# Shaping a nanobody against a mycobacterial polyketide cyclase family protein

The starting design is a nanobody that rests its three binding loops (CDRs) and a framework residue on a largely hydrophobic patch of its target, a polyketide cyclase/dehydrase and lipid transport protein from Mycobacteriales. Every structure and outcome here is a computed prediction, with no laboratory measurement behind it.

Target sequence: MRWFGLQRVEESYFDDFGWQESRYGFSVPSPASAQTVWRELHGERPLYWCSSLRECRWEPGSPRGVDSRRTVTLAPAVSLSERYFLWEERSDRLENAFAVEGCTVPVFRRFGERYRVVPTESGSRLEWDFLIEPRLPRPLHKLVRPATQATINRLARDTRTHLSQLRDGDVR

Starting nanobody: QLQLVESGGGLVQAGGSMRLSCAASGSISNYIMGWHRQAPGKQRELVAAILNGTTYYDDSVKGRFTISRDNTKNTVYLQMNSLKVEDTAVYYCARISIYGDGPDYWGQGTQVTVSS

Folding the sequences together gives this model.
């Protein structure tokens, strides 16, 4: 299986207007606490509720935190290799971000994601940001944006359904 | 192997209109399709592109040219209105690859000549 390298992603790109045409994101509420949502996002089978993913798994032996690695399979022969470059688990900040470093098809120039989970009065909110730059000349980036947005919308819908049903703790 | 065949070119007076067609030998659904042009002594340049209804136009042709496609006929069109002498070129249909940073299939081209 051949892997194609991607270019680096920096945390600042997620908030940078210069990247506006490659930025996506959504916000999803949950009645569960921020810690419960964070734990759900990073469990043994991450993102198992997302219908657009065939598989998402942690690489065996990778550290927890910065340099954690995941492999995501979107379709037969379409896989992404992800490395976390930011990871903060503090009482006032639950945030991490990864960059895709390899893909089995050469369609992306840069690809990264950032999770933020914040407490709210009614539970918590997940903020999920994406930086997805296609391997195209810049004037053509807008051509693929509707398809990318449709994929993000499906992910948002699945995640909203899942997190709305999530609750703190289990019965003893 | 995909084959692209352009038609519809010819001679037209400035201010006139012309419609180019590009017939593909296979499906063009979910591919970026584009029109390029090459004037004598100049580099080939992208004029317009289309993917699933979303369009791109070079600034020199915005408001005058319209790219469209008919997936049932595997055909891409370029409607050219308010033609200028500067639009004189050979026009090429192309499939634009997301894998190789440019077109991976080209037609043989059709001449458009705009006279004053």
């Amino acid at each position: 299986m051949r892997w194609f390298g991607l270019q680096r992603v920096e945390e600042s790109y997620f908030d940078d207007f210069g990247w506006q045409e490659s930025r996506y994101g959504f916000s999803v509420p949950s009645p569960a606490s921020a810690q419960t949502v964070w734990r759900e996002l990073h469990g043994e089978r991450p993102l198992y509720w997302c219908s657009s993913l065939r598989e998402c798994r942690w690489e065996p032996g990778s550290p927890r935190g910065v340099d954690s690695r995941r492999t995501v399979t979107l379709a037969p022969a379409v896989s992404l290799s992800e490395r976390y470059f930011l990871w903060e688990e503090r009482s006032d900040r639950l945030e991490n971000a990864f960059a895709v470093e390899g893909c089995t098809v050469p369609v992306f120039r840069r690809f990264g994601e950032r999770y933020r989970v914040v407490p709210t009065e009614s539970g918590s909110r997940l903020e999920w940001d994406f930086l997805i730059e296609p391997r195209l000349p810049r004037p053509l980036h807008k051509l693929v944006r509707p398809a990318t947005q449709a994929t993000i919308n499906r992910l948002a819908r699945d995640t909203r359904t899942h997190l709305s049903q999530l609750r703190d703790g289990d019965v003893r | 192997q995909l084959q692209l065949v352009e038609s519809g070119g010819g001679l037209v007076q400035a201010g006139g209109s012309m419609r180019l067609s590009c017939a593909a030998s296979g499906s063009i659904s979910n591919y970026i399709m584009g029109w390029h042009r090459q004037a004598p002594g100049k580099q080939r340049e992208l004029v317009a592109a289309i993917l699933n209804g979303t369009t791109y136009y070079d600034d020199s042709v915005k408001g005058r040219f319209t790219i469209s496609r008919d997936n049932t006929k595997n055909t891409v069109y370029l409607q050219m209105n308010s033609l200028k002498v500067e639009d004189t070129a050979v026009y090429y249909c192309a499939r634009i690859s997301i894998y190789g940073d440019g077109p991976d299939y080209w037609g043989q081209g059709t001449q458009v000549t705009v006279s004053s």

Numbering runs sequentially along each chain, following no antibody scheme. Along a target helix, binder Leu46 meets target Leu140, binder Leu51 meets Leu143 and Val144, binder Thr54 meets Leu143, and binder Tyr56 meets Pro139 and Leu140. A backbone hydrogen bond joins binder Thr55 to target Lys142. Among the target's loops, binder Ile32 touches Leu136, binder Ile98 touches Val107 and Leu136, and binder Tyr99 covers Val105, Pro106 and Val107.

All changes are in the binder. Each variant is built on and compared with the template, the best design so far.

## 1. Positions 29, 52 and 102

What happens with isoleucine in place of Ser29, glycine in place of Asn52 and alanine in place of Gly102, one in each CDR and none in steady contact with the target?

Computed binding goes down, and the nanobody has no reliable placement. Direct contacts do not explain the loss.

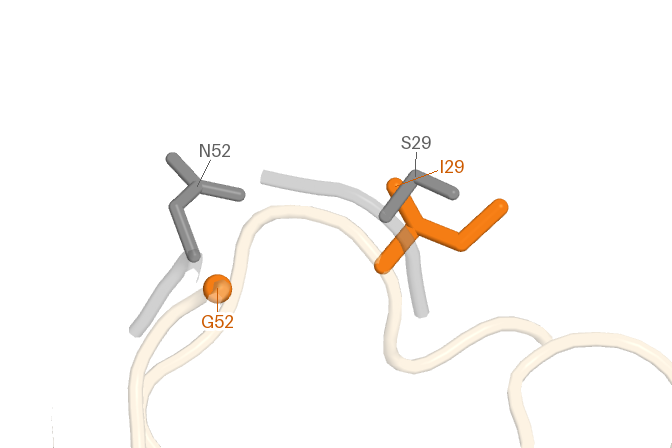
Isoleucine replaces Ser29 and glycine replaces Asn52, with old side chains gray and new ones orange; target residues, blue elsewhere, are too distant to draw. In every panel, a dashed line is a polar contact in that particular model; some don't hold up in repeat predictions, and the text doesn't count them.

## 2. Positions 51 and 101

Leu51 in CDR2 lies against target Leu143 and Val144, while Asp101 in CDR3 grazes target Arg135 and Leu136. What follows from tyrosine in place of Leu51 and leucine in place of Asp101?

The result is a predicted loss, with an uncertain pose. Tyrosine may be too bulky or polar for this stretch of helix, though either change could be responsible.

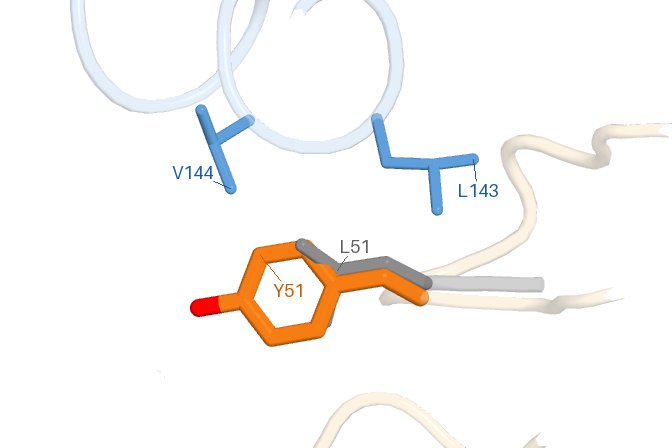
Tyrosine replaces Leu51 beside target Leu143 and Val144.

## 3. Positions 49 and 99

Ala49 in CDR2 brushes target Leu140 and Leu143, and Tyr99 in CDR3 covers target Val105 through Val107. How does the design fare with serine in place of Ala49 and isoleucine in place of Tyr99?

The modelled interface deteriorates sharply, leaving no dependable pose. Serine may put a hydroxyl among nonpolar side chains, and branched isoleucine may fit the target loop poorly.

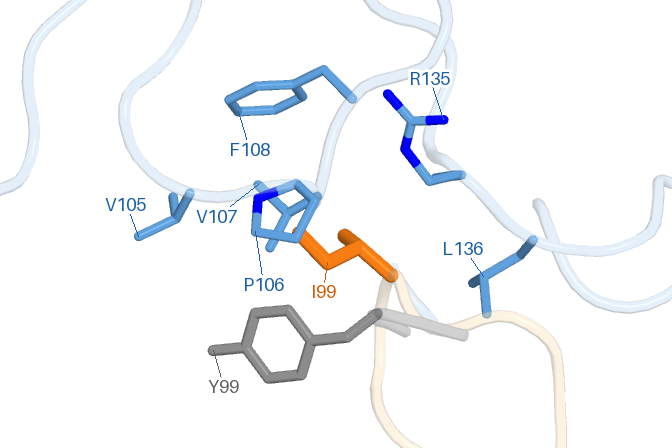
Isoleucine replaces Tyr99, overlaid on the template's pose near target Val105, Pro106 and Val107.

## 4. Positions 51 and 56

What comes of phenylalanine in place of Leu51, which touches target Leu143 and Val144, and glutamate in place of Tyr56, which touches target Pro139 and Leu140?

Computed binding falls steeply, and the pose is unresolved. Glutamate trades an aromatic ring for a charge against a nonpolar surface, a plausible cost, while phenylalanine may crowd the helix.

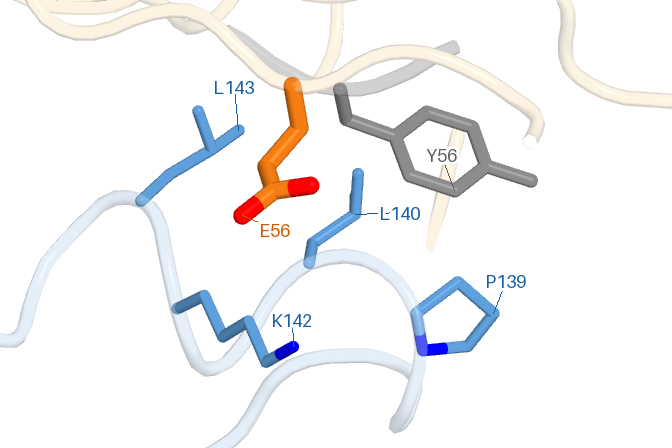
Glutamate replaces Tyr56 near target Pro139, Leu140, Lys142 and Leu143.

## 5. Positions 51 and 96

Leu51 sits on target Leu143 and Val144, and Ile96 in CDR3 just reaches target Leu140. What does isoleucine in place of Leu51 do together with leucine in place of Ile96?

A large predicted loss follows, without a trustworthy placement. Both changes preserve size and hydrophobicity, which suggests that side-chain branching matters at one or both positions.

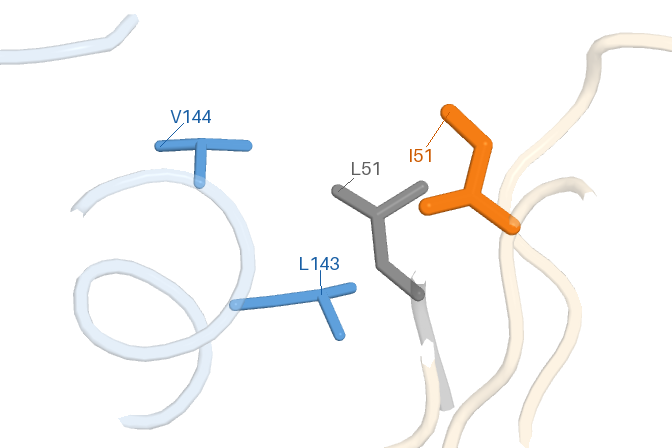
Isoleucine replaces Leu51 next to target Leu143 and Val144.

## 6. Positions 54 and 98

Thr54 in CDR2 leans on target Leu143, and Ile98 in CDR3 on target Val107 and Leu136. What is the effect of asparagine in place of Thr54 and arginine in place of Ile98?

Computed binding goes far down, and no clear pose emerges. Arginine's charge probably suits its hydrophobic surroundings badly, but the loss of threonine's methyl group could also contribute.

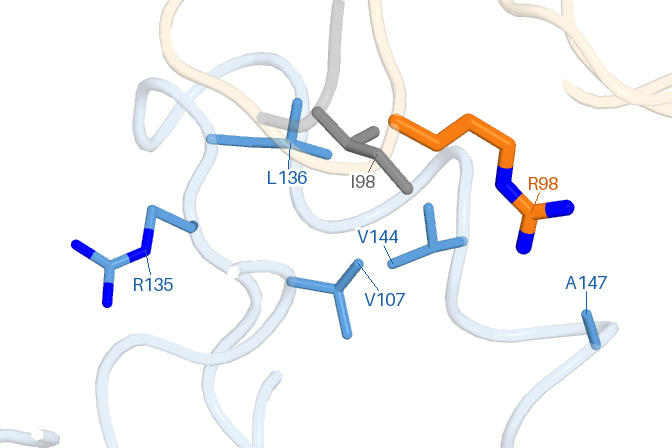
Arginine replaces Ile98, overlaid on the template's pose near target Val107, Arg135 and Leu136.

## 7. Positions 32, 55 and 99

Ile32 in CDR1 touches target Leu136, Thr55 has its backbone hydrogen bond to target Lys142, and Tyr99 spans target Val105 through Val107. What about leucine in place of Ile32, valine in place of Thr55 and arginine in place of Tyr99?

The predicted loss is large, and the new contacts cannot be established. Altered packing on the target's loops is a possible cause, but no single change can be blamed.

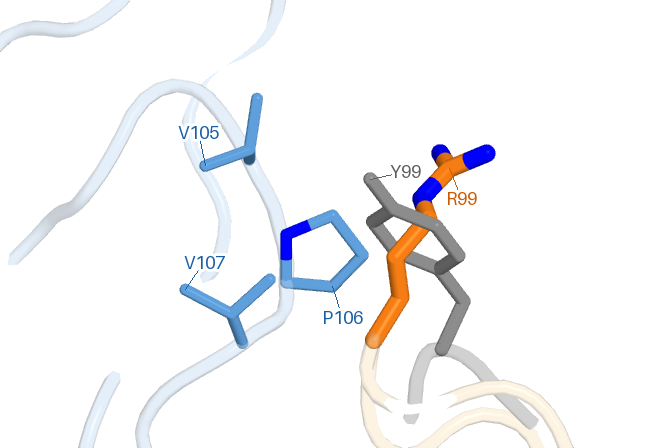
Arginine replaces Tyr99 beside target Val105, Pro106 and Val107.

## 8. Positions 98, 101 and 103

Ile98 rests on target Val107 and Leu136, Asp101 skims target Arg135 and Leu136, and Pro103 has no lasting contact. How does CDR3 respond to arginine in place of Ile98, threonine in place of Asp101 and aspartate in place of Pro103?

The modelled interface deteriorates greatly, with no settled pose. Arginine again brings charge to a nonpolar spot, and removing proline may loosen the loop.

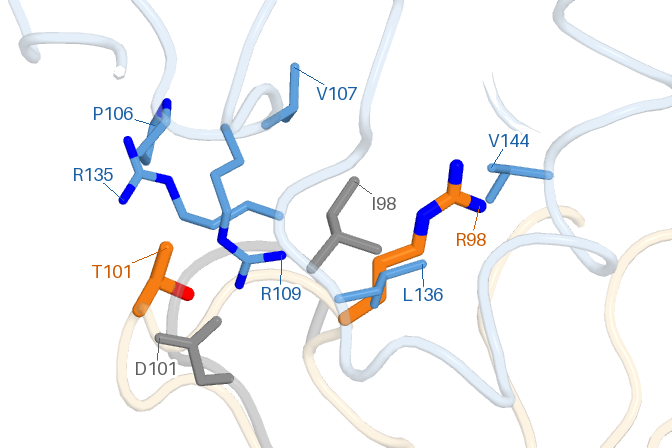
Arginine replaces Ile98 and threonine replaces Asp101, overlaid on the template's pose near target Val107, Arg135 and Leu136.

## 9. Positions 98, 101 and 104

Ile98 contacts target Val107 and Leu136, Asp101 lightly meets target Arg135 and Leu136, and Asp104 has no steady partner on the target. What results from arginine in place of Ile98, serine in place of Asp101 and threonine in place of Asp104?

Computed binding drops heavily, and the placement is unreliable. Arginine at 98 is common to three large losses, making it the likeliest cause, although it is never tested alone.

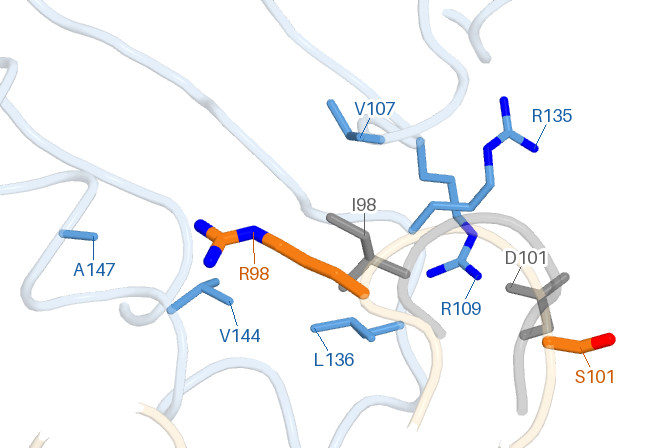
Arginine replaces Ile98 and serine replaces Asp101, overlaid on the template's pose near target Val107, Arg109, Arg135 and Leu136.

## 10. Positions 54 and 55

What happens with isoleucine in place of Thr54, which lies on target Leu143, and asparagine in place of Thr55, which has the backbone bond to target Lys142?

This variant shows a predicted loss and an uncertain pose. Isoleucine might seem a natural partner for leucine, but the two threonines may help maintain the shape of CDR2.

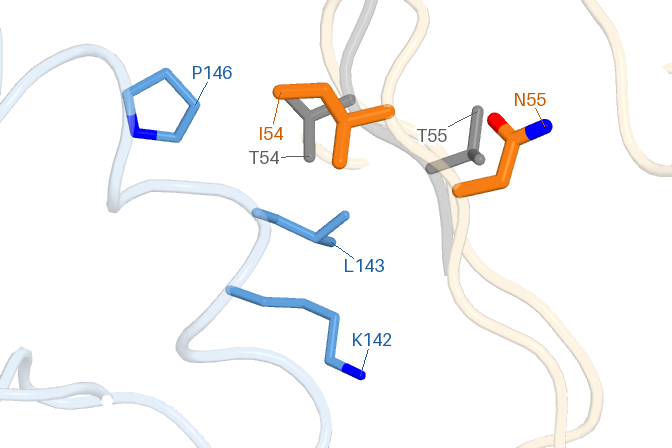
Isoleucine replaces Thr54 and asparagine replaces Thr55 near target Lys142, Leu143 and Pro146.

## 11. Positions 56, 99 and 101

Tyr56 covers target Pro139 and Leu140, Tyr99 covers target Val105 through Val107, and Asp101 grazes target Arg135 and Leu136. Where do lysine in place of Tyr56, threonine in place of Tyr99 and glycine in place of Asp101 lead?

They lead to a large predicted loss, with no dependable placement. Removing both rings probably sacrifices packing surface, and glycine may make CDR3 more mobile.

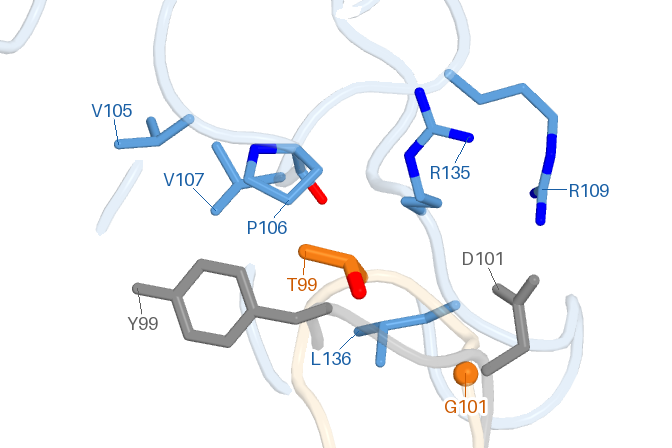
Threonine replaces Tyr99 and glycine replaces Asp101, overlaid on the template's pose near target Val105, Pro106, Val107 and Arg135.

## 12. Positions 29, 52 and 99

Ser29 and Asn52 make no steady contact, whereas Tyr99 lies across target Val105 through Val107. What comes of isoleucine in place of Ser29, glycine in place of Asn52 and arginine in place of Tyr99?

Computed binding goes up greatly, and this variant becomes the template. Arg99 rests on target Pro106, binder Ile32 gains target Leu143, and binder Ile98 loses target Leu136.

Arginine's long aliphatic stem may suit the proline while the loops settle differently. Each of these changes also appears in a losing variant (1 or 7), so the benefit seems to depend on the combination.

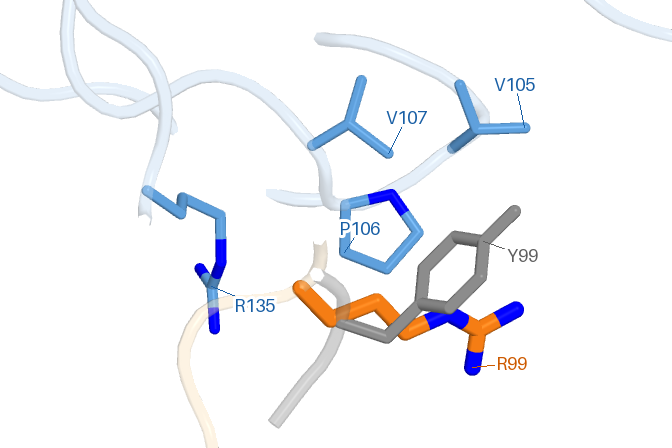
Arginine replaces Tyr99 near target Val105, Pro106, Val107 and Arg135.

## 13. Positions 102 and 104

What do alanine in place of Gly102 and threonine in place of Asp104 do, at CDR3 positions that have no lasting contact with the target?

The modelled interface improves, and both changes join the template. Neither new residue holds the target steadily, but binder Gly100 gains a backbone-to-backbone hydrogen bond with target Pro106, and binder Asp101 now lies against that proline. Binder Tyr56 loses target Leu140. The pair probably acts indirectly, by reshaping CDR3.

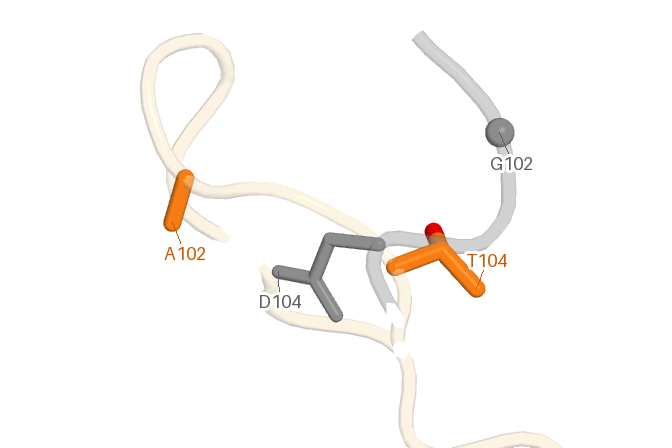
Alanine replaces Gly102 and threonine replaces Asp104, with the earlier binder overlaid on the variant's pose and no target residue near enough to draw.

## 14. Positions 98, 99 and 101

Ile98 now touches target Val107, while Arg99 and Asp101 touch target Pro106. What follows from methionine in place of Ile98, isoleucine in place of Arg99 and phenylalanine in place of Asp101?

Computed binding goes down sharply, and no reliable pose remains. All three replacements are hydrophobic, which suggests that nonpolar character alone is not enough to fit this target loop.

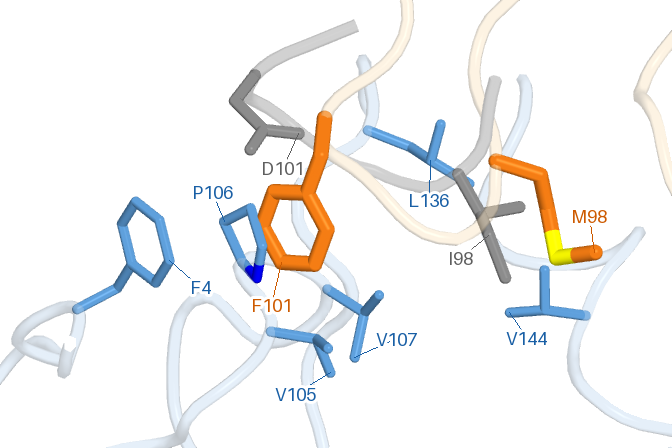
Methionine replaces Ile98 and phenylalanine replaces Asp101, overlaid on the template's pose near target Phe4, Pro106 and Val107.

## 15. Positions 51, 98 and 101

Leu51 meets target Leu143 and Val144, Ile98 meets target Val107, and Asp101 meets target Pro106. How does the design fare with tyrosine in place of both Leu51 and Ile98, and threonine in place of Asp101?

The predicted loss is large, and the nanobody adopts a different pose. Tyr51 lies on target Phe17, Tyr98 lies on target Arg23 with a backbone hydrogen bond to target Asp15, and Thr101 touches and hydrogen-bonds to target Glu127. The rings may be too big for the original site.

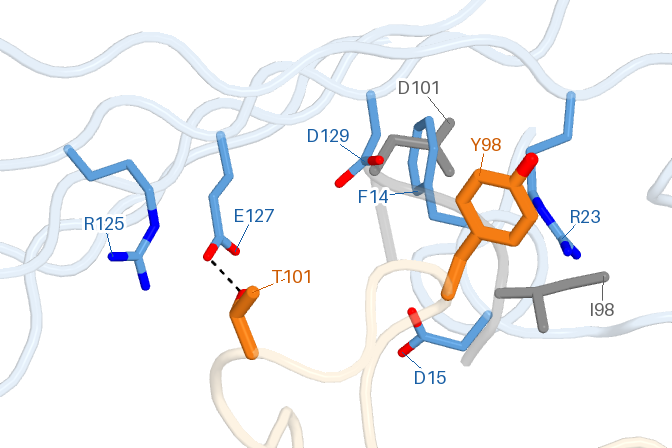
Tyrosine replaces Ile98 and threonine replaces Asp101 near target Asp15, Arg23 and Glu127, with the template overlaid on the variant's pose.

## 16. Positions 97 and 101

What about methionine in place of Ser97, a CDR3 residue that brushes target Leu136, and tyrosine in place of Asp101, which rests on target Pro106?

The modelled interface deteriorates severely. Met97 still only skims target Leu136 and Tyr101 keeps target Pro106, but binder Ile98 loses target Val107. The larger side chains may displace CDR3 while adding no new partner.

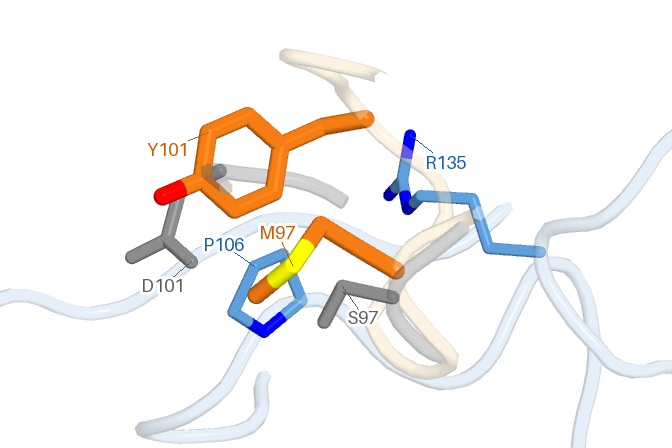
Tyrosine replaces Asp101 and methionine replaces Ser97 near target Pro106 and Arg135, with the template overlaid on the variant's pose.

## 17. Positions 49, 56 and 98

Ala49 just reaches target Leu140 and Leu143, Tyr56 sits on target Pro139, and Ile98 on target Val107. What results from isoleucine in place of Ala49, phenylalanine in place of Tyr56 and leucine in place of Ile98?

Computed binding falls a long way, leaving the pose in doubt. Position 49 may lack room for isoleucine, though the missing hydroxyl at 56 or the shifted branch at 98 could matter too.

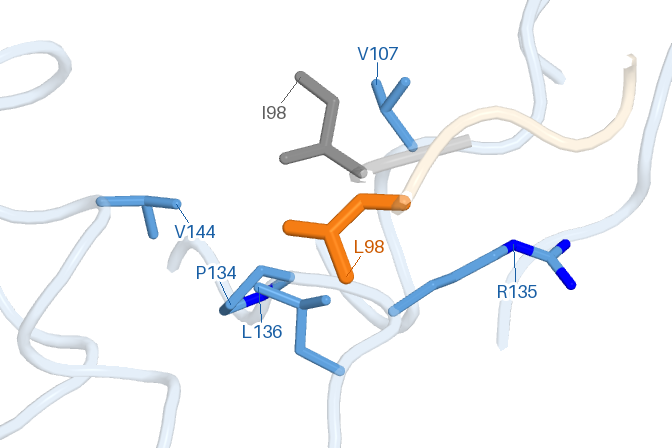
Leucine replaces Ile98, overlaid on the template's pose near target Val107, Leu136 and Val144.

## 18. Positions 97 and 101

Ser97 grazes target Leu136, and Asp101 lies against target Pro106. What is the effect of isoleucine in place of Ser97 and glutamate in place of Asp101?

A large predicted loss results, with no clear placement. Glutamate preserves the charge, so added bulk at one or both positions is the likelier cause, as in variant 16.

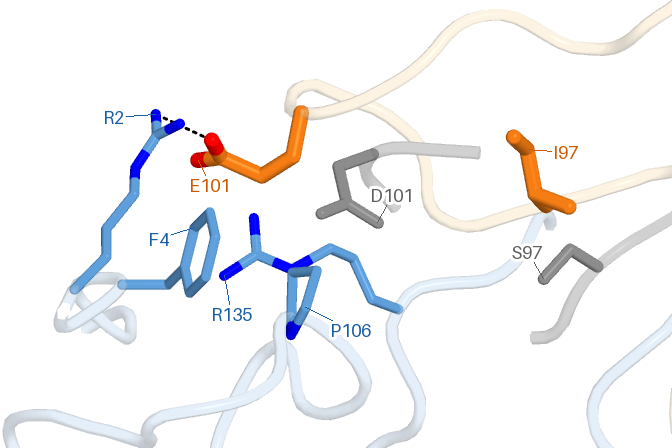
Glutamate replaces Asp101 and isoleucine replaces Ser97 near target Arg2, Phe4, Pro106 and Arg135.

## What the predictions favor

The best design is variant 13, with a confidently modelled interface and computed binding far above the start. It carries isoleucine in place of Ser29, glycine in place of Asn52, arginine in place of Tyr99, alanine in place of Gly102 and threonine in place of Asp104.

Final nanobody: QLQLVESGGGLVQAGGSMRLSCAASGSIINYIMGWHRQAPGKQRELVAAILGGTTYYDDSVKGRFTISRDNTKNTVYLQMNSLKVEDTAVYYCARISIRGDAPTYWGQGTQVTVSS

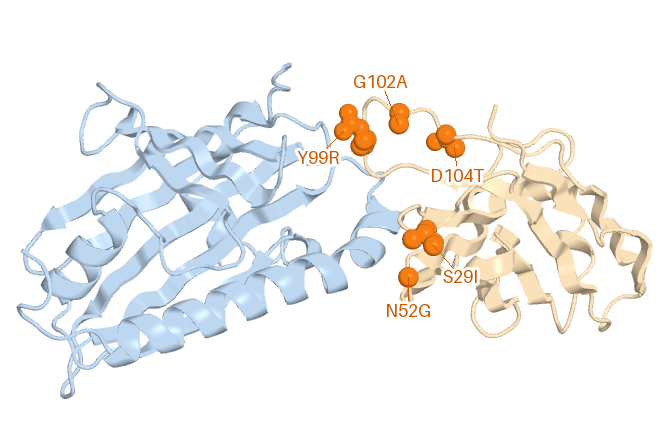
The whole final complex has the target in pale blue, the binder in pale orange and the side chains that differ from the start as orange spheres.

Along the target helix, the predictions favor the original, mostly nonpolar side chains: binder Leu46 on target Leu140, Leu51 on target Leu143 and Val144, Thr54 on target Leu143, and aromatic Tyr56 on target Pro139. Binder Ile32 bridges target Leu136 and Leu143.

In CDR3 they favor hydrophobic Ile98 on target Val107, with long Arg99, short Asp101 and the Gly100 backbone gathered around target Pro106. Both predicted gains include changes outside the contact surface, so loop shape probably matters too, and those changes are best kept as sets.

The predictions weigh against charge at binder positions 56 and 98, rings or altered branching at 51 and 98, replacing Ala49, and extra bulk at 97 and 101. These cautions all come from combined changes, but together they suggest that this target favors a close fit over added size or hydrophobicity.